# Substitutions in an antibody Fv designed against a phage tail assembly protein

The target is a phage tail assembly protein from Betaproteobacteria.

Target sequence: MEIQLQYPFTTAAGQKLSAVTIRRLKVKDLKAIGEQSGGSEVSLELNGVARMCNLVPEDLDEMDAADYQAVKARFLEFVGIKGKPAVGAEPAGEVVPDAAE

Starting Fv, with heavy (HC) and light (LC) chains each numbered sequentially: VH: DVQLQESGPSLVKPSQTLSLTCSVTGDSRSIKVWSWIRKFPGNRLEYMGYVAEGDQTFYNPSLKSRISITRDTSKNQYYLDLNSVTTEDTATYYCANYTLEYWGQGTLVTVSA VL: DIVLTQSPATLSVTPGNSVSLSCRASQSSDNPVHWYQQKSHESPRLLIKATSELVSGIPSRFSGSGSGTDFTLSINSVETEDFGMYFCQQVYNNLHTFGGGTKLEIK

Predicted complex (target, then binder):
Amino acid sequence: MEIQLQYPFTTAAGQKLSAVTIRRLKVKDLKAIGEQSGGSEVSLELNGVARMCNLVPEDLDEMDAADYQAVKARFLEFVGIKGKPAVGAEPAGEVVPDAAE
Amino acid sequence: DVQLQESGPSLVKPSQTLSLTCSVTGDSRSIKVWSWIRKFPGNRLEYMGYVAEGDQTFYNPSLKSRISITRDTSKNQYYLDLNSVTTEDTATYYCANYTLEYWGQGTLVTVSA
Amino acid sequence: DIVLTQSPATLSVTPGNSVSLSCRASQSSDNPVHWYQQKSHESPRLLIKATSELVSGIPSRFSGSGSGTDFTLSINSVETEDFGMYFCQQVYNNLHTFGGGTKLEIK
């Protein structure tokens, strides 16, 4: 399964990617991601995306941020997490609380 | 600064498991992926694989049934196990980071009866 | 799979002269090539990353160029400390592949 990138980039290892190949995750992957991330949501998402893509976190440093967000959305879907960004997202009635977030 | 050093036996008998340790000293917190590379007699280099945080691994397909790379981050140590060795596994073994910018000094392992 | 072929296998040069070392990939991949130096009894040292980026601390007499399947390491005005082995390296399908090396020796 592949996700095409709008902005091809070169990984830290020196491989140019115009697409990332993704795999589904198992509970053992979630355990590893959790242990790796130390409670940071940003680290958990980064480590999860890298693992889903069969890359290491260092490989993602030169990925375009918009492409990263698209790949992260697929990661969240694969793990059953449906959260939305608290900042910069338009909160339509269900989010809540403080739209000024 | 980061330093890497390989350690382990210099002589291994055929059919045994070659086991090496990479010890990391200095500011190792920025380095989270560890590679093993070997250089055969005649100057041919072969990338063997890596282990990363979260125990994610990559192995060279030519070694995939024989190789295991593991880590103990609490000791700043990373390990290579290569099973069922033959004399063709005689080489100098190096550990390195993901981008191959930092290398250990290398350790010669001879496989001989 | 990718094969990197370095030529010549041995290059003899008088210090002060300039040389070029060739690395040819068996397939074009748009991936960059990295260059390493290894002197006797030392570990490999990265000289050039991403085909043409000089690594910090490496003398400016070293430079790299190339694309597609053809890559070159150039050494302008070779110094006696430059003698040793030179390897190119490229990643293809997550596998780091090294060339067979070029030995640079005094003429």
């Amino acid at each position: 399964m592949e996700i095409q990138l709008q902005y091809p980039f070169t990984t830290a290892a020196g491989q140019k990617l115009s697409a990332v190949t993704i795999r589904r995750l198992k509970v053992k992957d979630l355990k590893a991601i959790g242990e790796q991330s130390g409670g940071s949501e940003v680290s958990l998402e980064l480590n999860g995306v890298a693992r889903m893509c069969n890359l290491v976190p260092e490989d993602l440093d030169e990925m375009d941020a918009a492409d990263y967000q698209a790949v992260k959305a697929r990661f969240l879907e694969f793990v059953g997490i449906k959260g939305k960004p608290a900042v910069g997202a338009e909160p339509a009635g269900e989010v809540v609380p403080d739209a000024a977030e | 600064d980061v330093q890497l050093q390989e350690s382990g036996p210099s002589l291994v008998k055929p059919s045994q498991t070659l086991s090496l340790t990479c010890s990391v000293t200095g500011d190792s917190r920025s380095i989270k992926v560890w590679s093993w590379i070997r250089k055969f007699p005649g100057n041919r280099l072969e990338y063997m694989g890596y282990v990363a945080e979260g125990d994610q691994t990559f192995y060279n397909p030519s070694l995939k049934s024989r190789i295991s790379i593991t880590r103990d981050t609490s000791k700043n140590q990373y390990y290579l196990d290569l099973n069922s060795v033959t004399t063709e596994d005689t080489a100098t073994y190096y550990c390195a980071n993901y981008t191959l910018e930092y290398w250990g000094q290398g350790t010669l392992v001879t496989v001989s009866a | 799979d990718i094969v990197l072929t370095q030529s010549p296998a041995t290059l003899s040069v008088t210090p002060g002269n300039s040389v070029s070392l060739s690395c040819r990939a068996s397939q074009s991949s748009d991936n960059p090539v990295h260059w390493y130096q290894q002197k006797s009894h030392e570990s490999p040292r990265l000289l050039i990353k991403a085909t043409s980026e000089l690594v910090s601390g490496i003398p400016s007499r070293f430079s790299g160029s190339g694309s597609g399947t053809d890559f070159t390491l150039s050494i302008n005005s070779v110094e006696t400390e430059d003698f040793g082995m030179y390897f190119c390296q490229q990643v293809y399908n997550n596998l780091h592949t090294f060339g067979g090396g070029t030995k640079l020796e005094i003429k």

All structures and binding effects described here are computed, not measured.

## HC Thr99→Phe / LC Asn31→Tyr

Introduced into the starting Fv, HC Thr99→Phe / LC Asn31→Tyr is a large setback for predicted binding. HC Thr99 originally rests on target Ala12, while LC Asn31 contacts target Gln15 and hydrogen-bonds to the Lys16 backbone. The mutant cannot be placed reliably on the target. Either ring may be too bulky, but their effects are not separated. The starting Fv remains the working design.

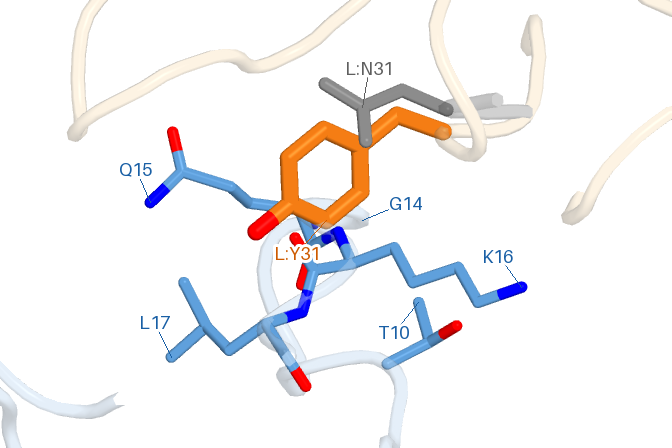
LC Asn31→Tyr is overlaid on the earlier pose near target Gln15 and Lys16, with the old side chain gray, the new one orange and target residues blue. Here and below, any dashes link polar atoms that lie close in one sampled model; the text follows the consensus of the predictions, so the two can differ.

## HC Glu53→Lys

Modelled binding after HC Glu53→Lys moves downward relative to the working design. Both side chains lie against target Gln36, and LC Val91 gains contact with target Gln15, so the contacts do not explain the decline. A positive charge may be unwelcome on a loop that approaches target Arg51.

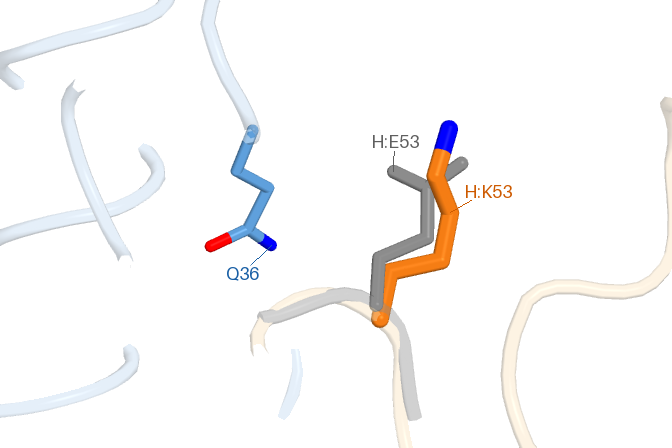
HC Glu53→Lys is shown beside target Gln36.

## HC Gly54→Arg / LC His96→Leu

HC Gly54→Arg / LC His96→Leu is notable because it greatly impairs predicted binding. HC Arg54 keeps glycine's backbone hydrogen bond to target Arg51, adds packing against Ala32 and Glu35, and forms a salt bridge with the latter. LC Leu96 loses histidine's marginal contact with target Ala13, and LC Asn93 loses its backbone bond to target Gln15. Either substitution could be responsible.

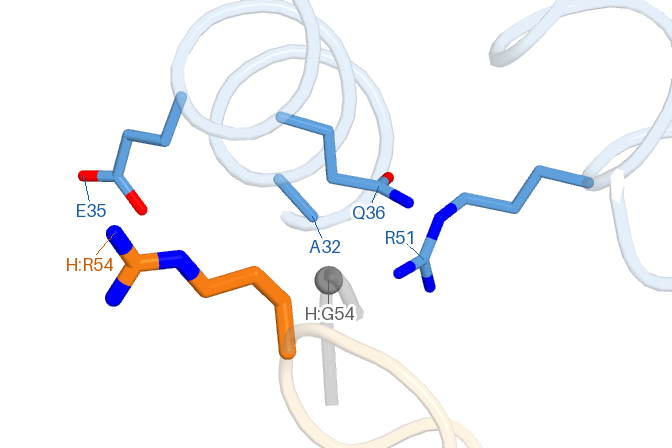
HC Gly54→Arg is shown with target Ala32, Glu35 and Arg51.

## HC Gln56→Val

In this binder, HC Gln56→Val is a major predicted setback. Glutamine hydrogen-bonds to the backbone of target Leu55, whereas the shorter, nonpolar valine only grazes target Arg51. A new backbone bond from HC Glu53 to target Gln36 apparently does not compensate.

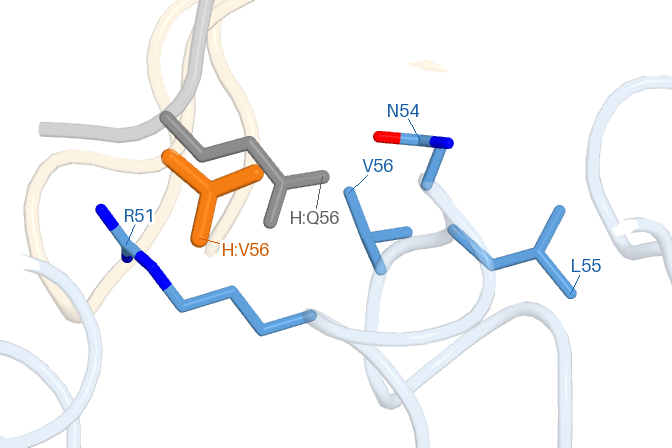
HC Gln56→Val is shown with target Arg51 and Leu55.

## LC His34→Glu

Computed binding after LC His34→Glu moves neither clearly up nor down. Histidine only brushes target Ala13 and Gly14, and glutamate makes no lasting contact, suggesting a peripheral position. LC Asn94 loses a hydrogen bond to target Gln15 without evident cost. The substitution is not retained.

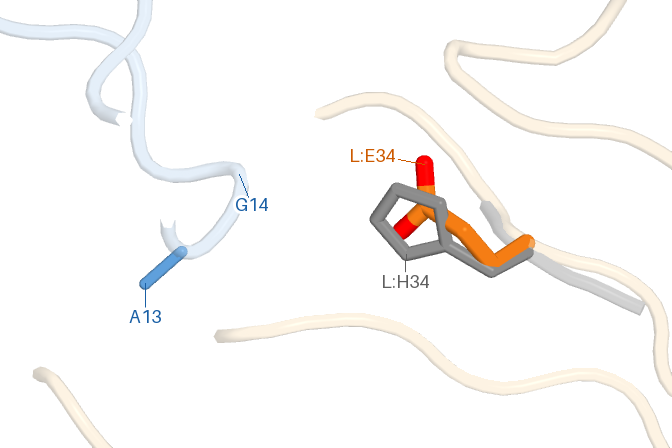
LC His34→Glu is shown near target Ala13 and Gly14.

## HC Glu53→Asn / HC Thr99→Arg

HC Glu53→Asn / HC Thr99→Arg is of interest because it weakens predicted binding. HC Asn53 replaces packing against target Gln36 with a backbone hydrogen bond. HC Arg99 stays against target Ala12 and adds a salt bridge to Glu58, while LC Asn94 loses a hydrogen bond to target Gln15. Surface salt bridges often barely repay the cost of shedding water, which may apply here.

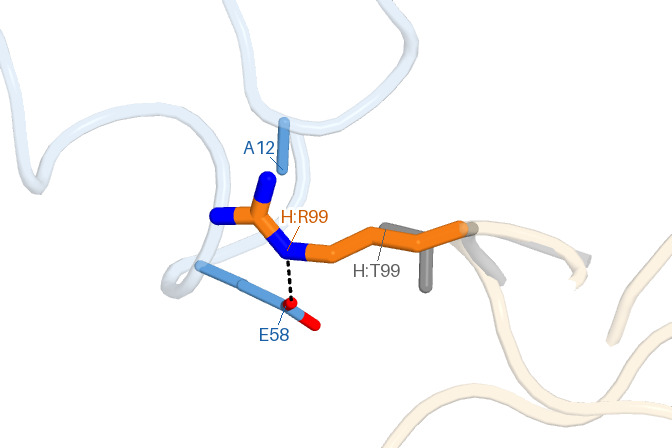
HC Thr99→Arg is shown with target Ala12 and Glu58.

## HC Tyr50→Phe / LC Val91→Phe

Introduced together, HC Tyr50→Phe / LC Val91→Phe is an improvement for predicted binding. HC Phe50 lacks tyrosine's hydroxyl but keeps its contact with target Val56. LC Phe91 extends valine's packing from target Ala13 across Gly14 and Gln15. LC His96 now settles against target Ala13, and target Gln15 gains a hydrogen bond from LC Asn31 while losing those from LC Asn93 and Asn94.

Alanine and glycine leave the target backbone accessible, which plausibly suits a flat ring, although neither substitution is tested alone. This mutant becomes the working design.

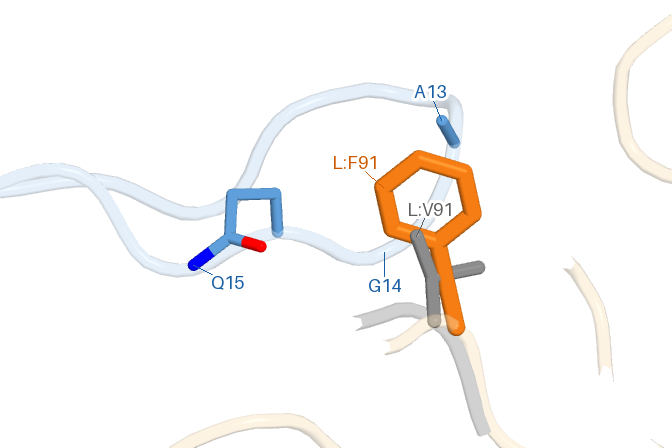
LC Val91→Phe is shown with target Ala13, Gly14 and Gln15.

## LC His96→Tyr

Relative to the new working design, modelled binding after LC His96→Tyr moves upward. Both rings contact target Ala13, and LC Asn31 gains packing against target Gly14. The larger ring may cover the alanine methyl group more fully. The substitution is carried forward.

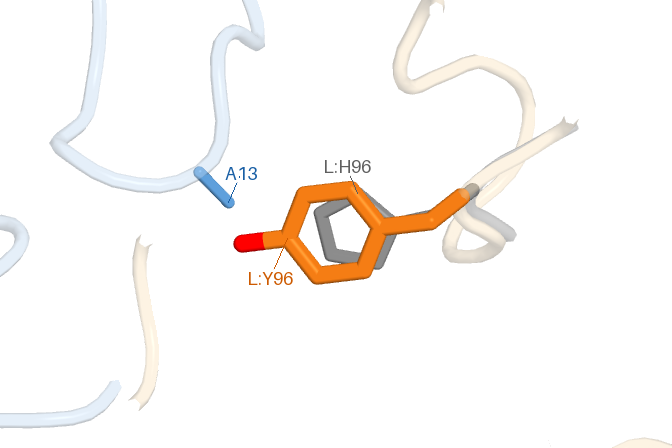
LC His96→Tyr is shown beside target Ala13.

## HC Gly54→Asp

HC Gly54→Asp merits attention because it impairs predicted binding. Aspartate contacts target Gln36 and forms a salt bridge with Arg51, but glycine's backbone hydrogen bond to that arginine disappears. Glycine may permit a loop conformation that residues with side chains adopt less easily.

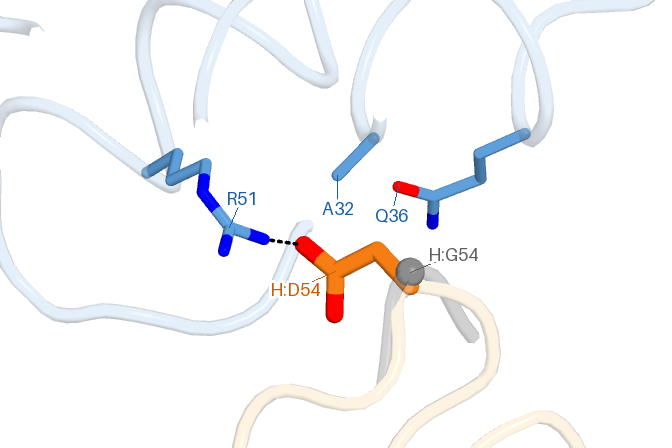
HC Gly54→Asp is shown with target Gln36 and Arg51.

## LC Tyr96→Trp

In the working design, LC Tyr96→Trp is a roughly neutral change for predicted binding. Tryptophan sits against target Ala13 as tyrosine does, and HC Tyr98 gains contact with target Glu58. So small a partner as alanine probably offers little further surface to bury. LC Tyr96 is kept.

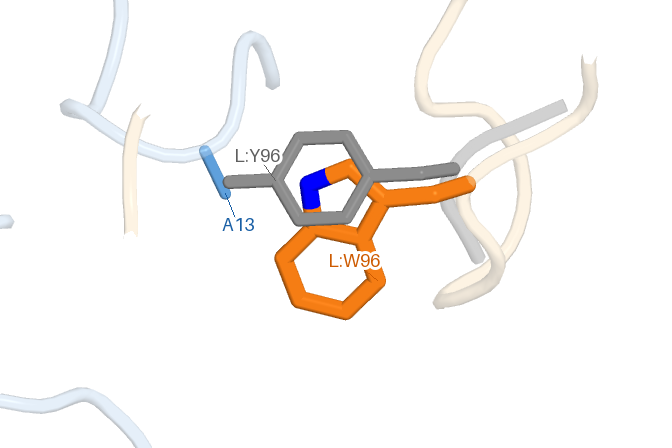
LC Tyr96→Trp is shown beside target Ala13.

## HC Gly54→Tyr

Computed binding after HC Gly54→Tyr moves downward. Tyrosine preserves the backbone bond to target Arg51, reaches Ala32, Ile33, Gln36 and Asn47, and hydrogen-bonds to Asn47. HC Glu53, however, loses its packing against target Gln36. The broader contact may come at the price of strain in a loop suited to glycine.

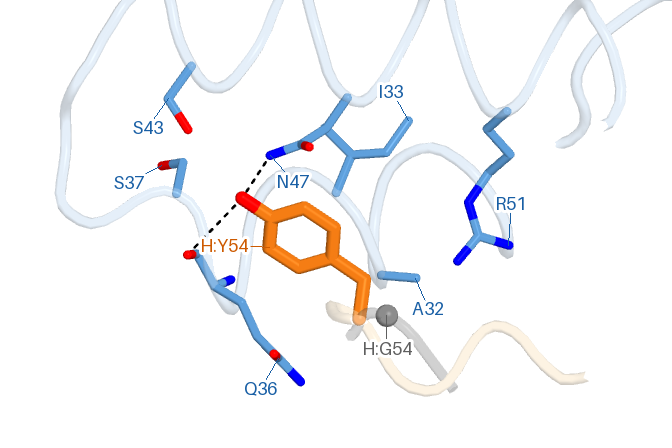
HC Gly54→Tyr is shown among target Ala32, Ile33, Gln36, Asn47 and Arg51.

## HC Gly54→Ala / HC Tyr98→Asp

HC Gly54→Ala / HC Tyr98→Asp is instructive because it severely impairs predicted binding. In the working design, the HC Gly54 backbone bonds to target Arg51, while HC Tyr98 lies against target Ala12, Ala13, Val56 and Asp59 and hydrogen-bonds to Asp59. The mutant yields no dependable binding geometry. Replacing the ring with a negative charge near target Asp59 is a likely cause, though the alanine may contribute.

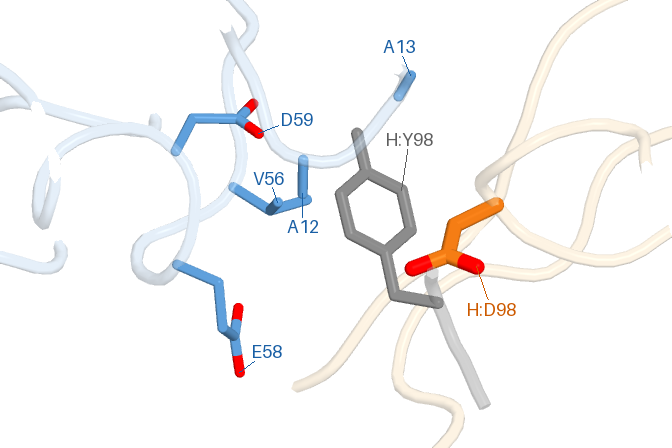
HC Tyr98→Asp is shown with target Ala12, Ala13, Val56 and Asp59.

## HC Tyr98→Glu / LC Tyr96→Asp

Introduced as a pair, HC Tyr98→Glu / LC Tyr96→Asp is a large predicted setback. Both original rings meet target Ala13, and the mutant's position on the target is uncertain. Carboxylates are presumably poor replacements on a nonpolar patch bordered by target Glu58 and Asp59.

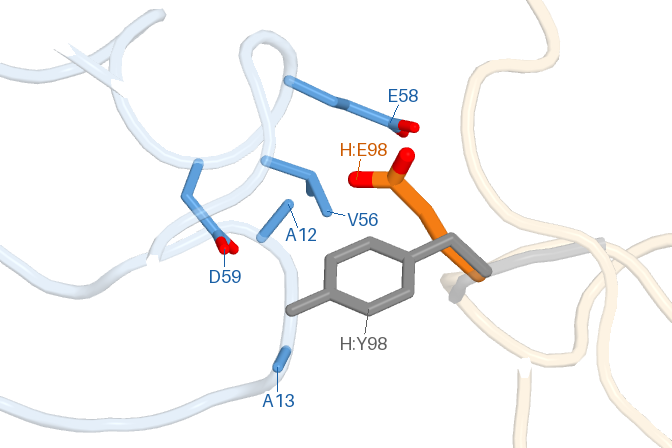
HC Tyr98→Glu is overlaid on the earlier pose near target Ala13, Glu58 and Asp59.

## HC Val33→Ile / LC Asn93→Gly

Modelled binding after HC Val33→Ile / LC Asn93→Gly falls below that of the working design. HC Ile33 keeps valine's contact with target Val56, and LC Gly93 gives up a faint contact with target Gln15. HC Gly54 loses its backbone bond to target Arg51 as HC Glu53 gains one to target Gln36. Added bulk or added flexibility could each shift the fit.

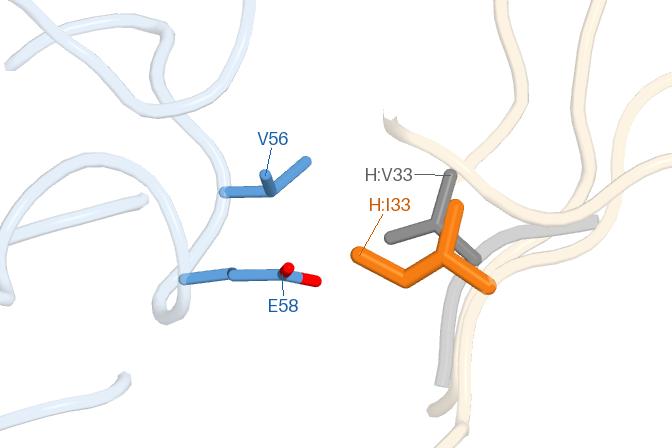
HC Val33→Ile is shown with target Val56 and Glu58.

## HC Tyr98→Asn

HC Tyr98→Asn is informative because it sharply reduces predicted binding on its own. No reliable complex emerges once the ring spanning target Ala12, Ala13, Val56 and Asp59 is gone. Since asparagine is uncharged, losing tyrosine's packing and hydrogen bond appears sufficient, even without charge repulsion.

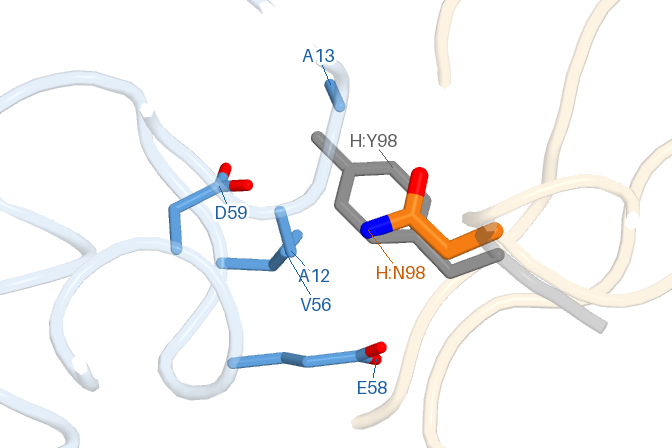
HC Tyr98→Asn is shown with target Ala12, Ala13, Val56 and Asp59.

## HC Phe50→Trp / LC Asn31→Tyr

In this binder, HC Phe50→Trp / LC Asn31→Tyr is a severe setback for computed binding. HC Trp50 still meets target Val56. LC Tyr31 contacts target Gln15 and Lys16 but lacks asparagine's Gly14 contact and its bond to the Lys16 backbone. LC Asp30, Pro32 and Phe91 also lose contact with target Lys16, Thr10 and Gly14, respectively. Both mutants containing LC Tyr31 fare very poorly, suggesting that it displaces this loop, but neither isolates it.

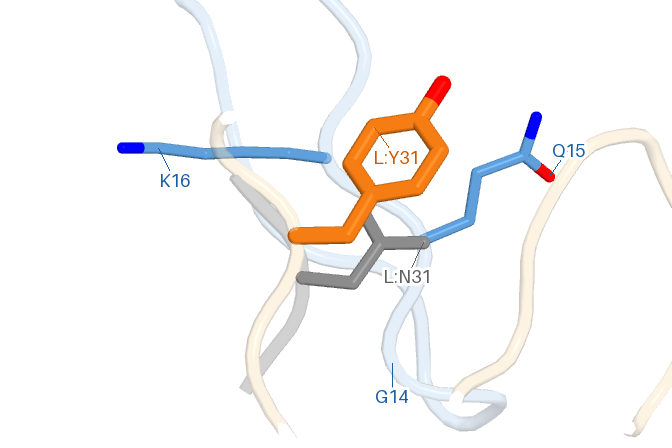
LC Asn31→Tyr is shown with target Gly14, Gln15 and Lys16.

## HC Gln56→Asp

Predicted binding after HC Gln56→Asp moves downward. In the working design, glutamine now only skims target Arg51, Asn54, Leu55 and Val56. Aspartate forms a salt bridge with target Arg51, and HC Glu53 gains a backbone bond to target Gln36, so the contacts do not account for the loss. As with valine, a shorter side chain may fit this site less well.

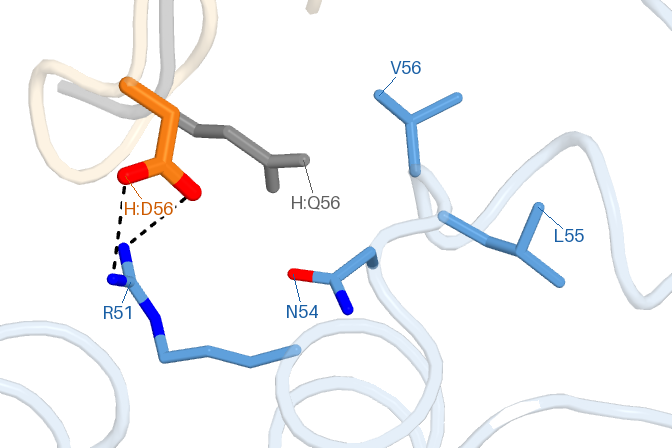
HC Gln56→Asp is shown with target Arg51, Asn54, Leu55 and Val56.

## Final design and predicted preferences

The best design carries HC Tyr50→Phe / LC Val91→Phe / LC His96→Tyr. It is predicted to bind better than the starting Fv, and its interface is modelled with confidence.

Final sequence: VH: DVQLQESGPSLVKPSQTLSLTCSVTGDSRSIKVWSWIRKFPGNRLEYMGFVAEGDQTFYNPSLKSRISITRDTSKNQYYLDLNSVTTEDTATYYCANYTLEYWGQGTLVTVSA VL: DIVLTQSPATLSVTPGNSVSLSCRASQSSDNPVHWYQQKSHESPRLLIKATSELVSGIPSRFSGSGSGTDFTLSINSVETEDFGMYFCQQFYNNLYTFGGGTKLEIK

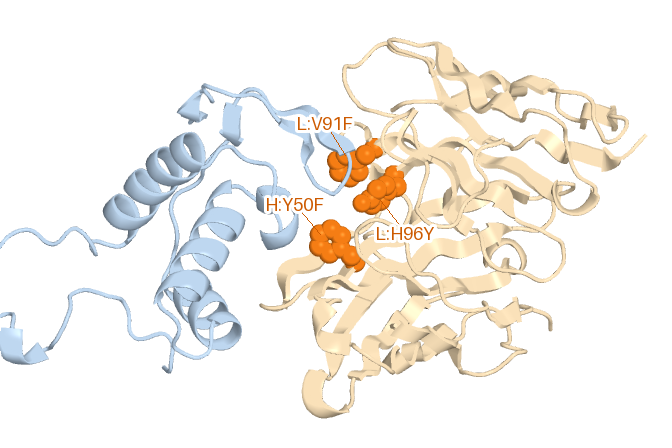
The final complex is shown with the target pale blue, the binder pale orange and the substituted side chains as orange spheres.

The predictions favor aromatic coverage of target Ala12 through Gln15 and of Val56. HC Tyr98 has the clearest support, joining these surfaces while hydrogen-bonding to target Asp59. Phenylalanines at HC 50 and LC 91 are favored as a pair, and LC 96 accepts tyrosine or tryptophan about equally. Around this core, the predictions favor glycine at HC 54, glutamine at HC 56 and glutamate over lysine at HC 53. Support for keeping the compact LC Asn31, HC Val33 and HC Thr99 comes only from paired substitutions.

The changes to avoid are small polar or acidic replacements for HC Tyr98, side chains at HC 54 and, probably, bulk at LC 31. New salt bridges are a poor guide here, since every mutant that adds one to target Glu35, Arg51 or Glu58 is predicted to bind less well.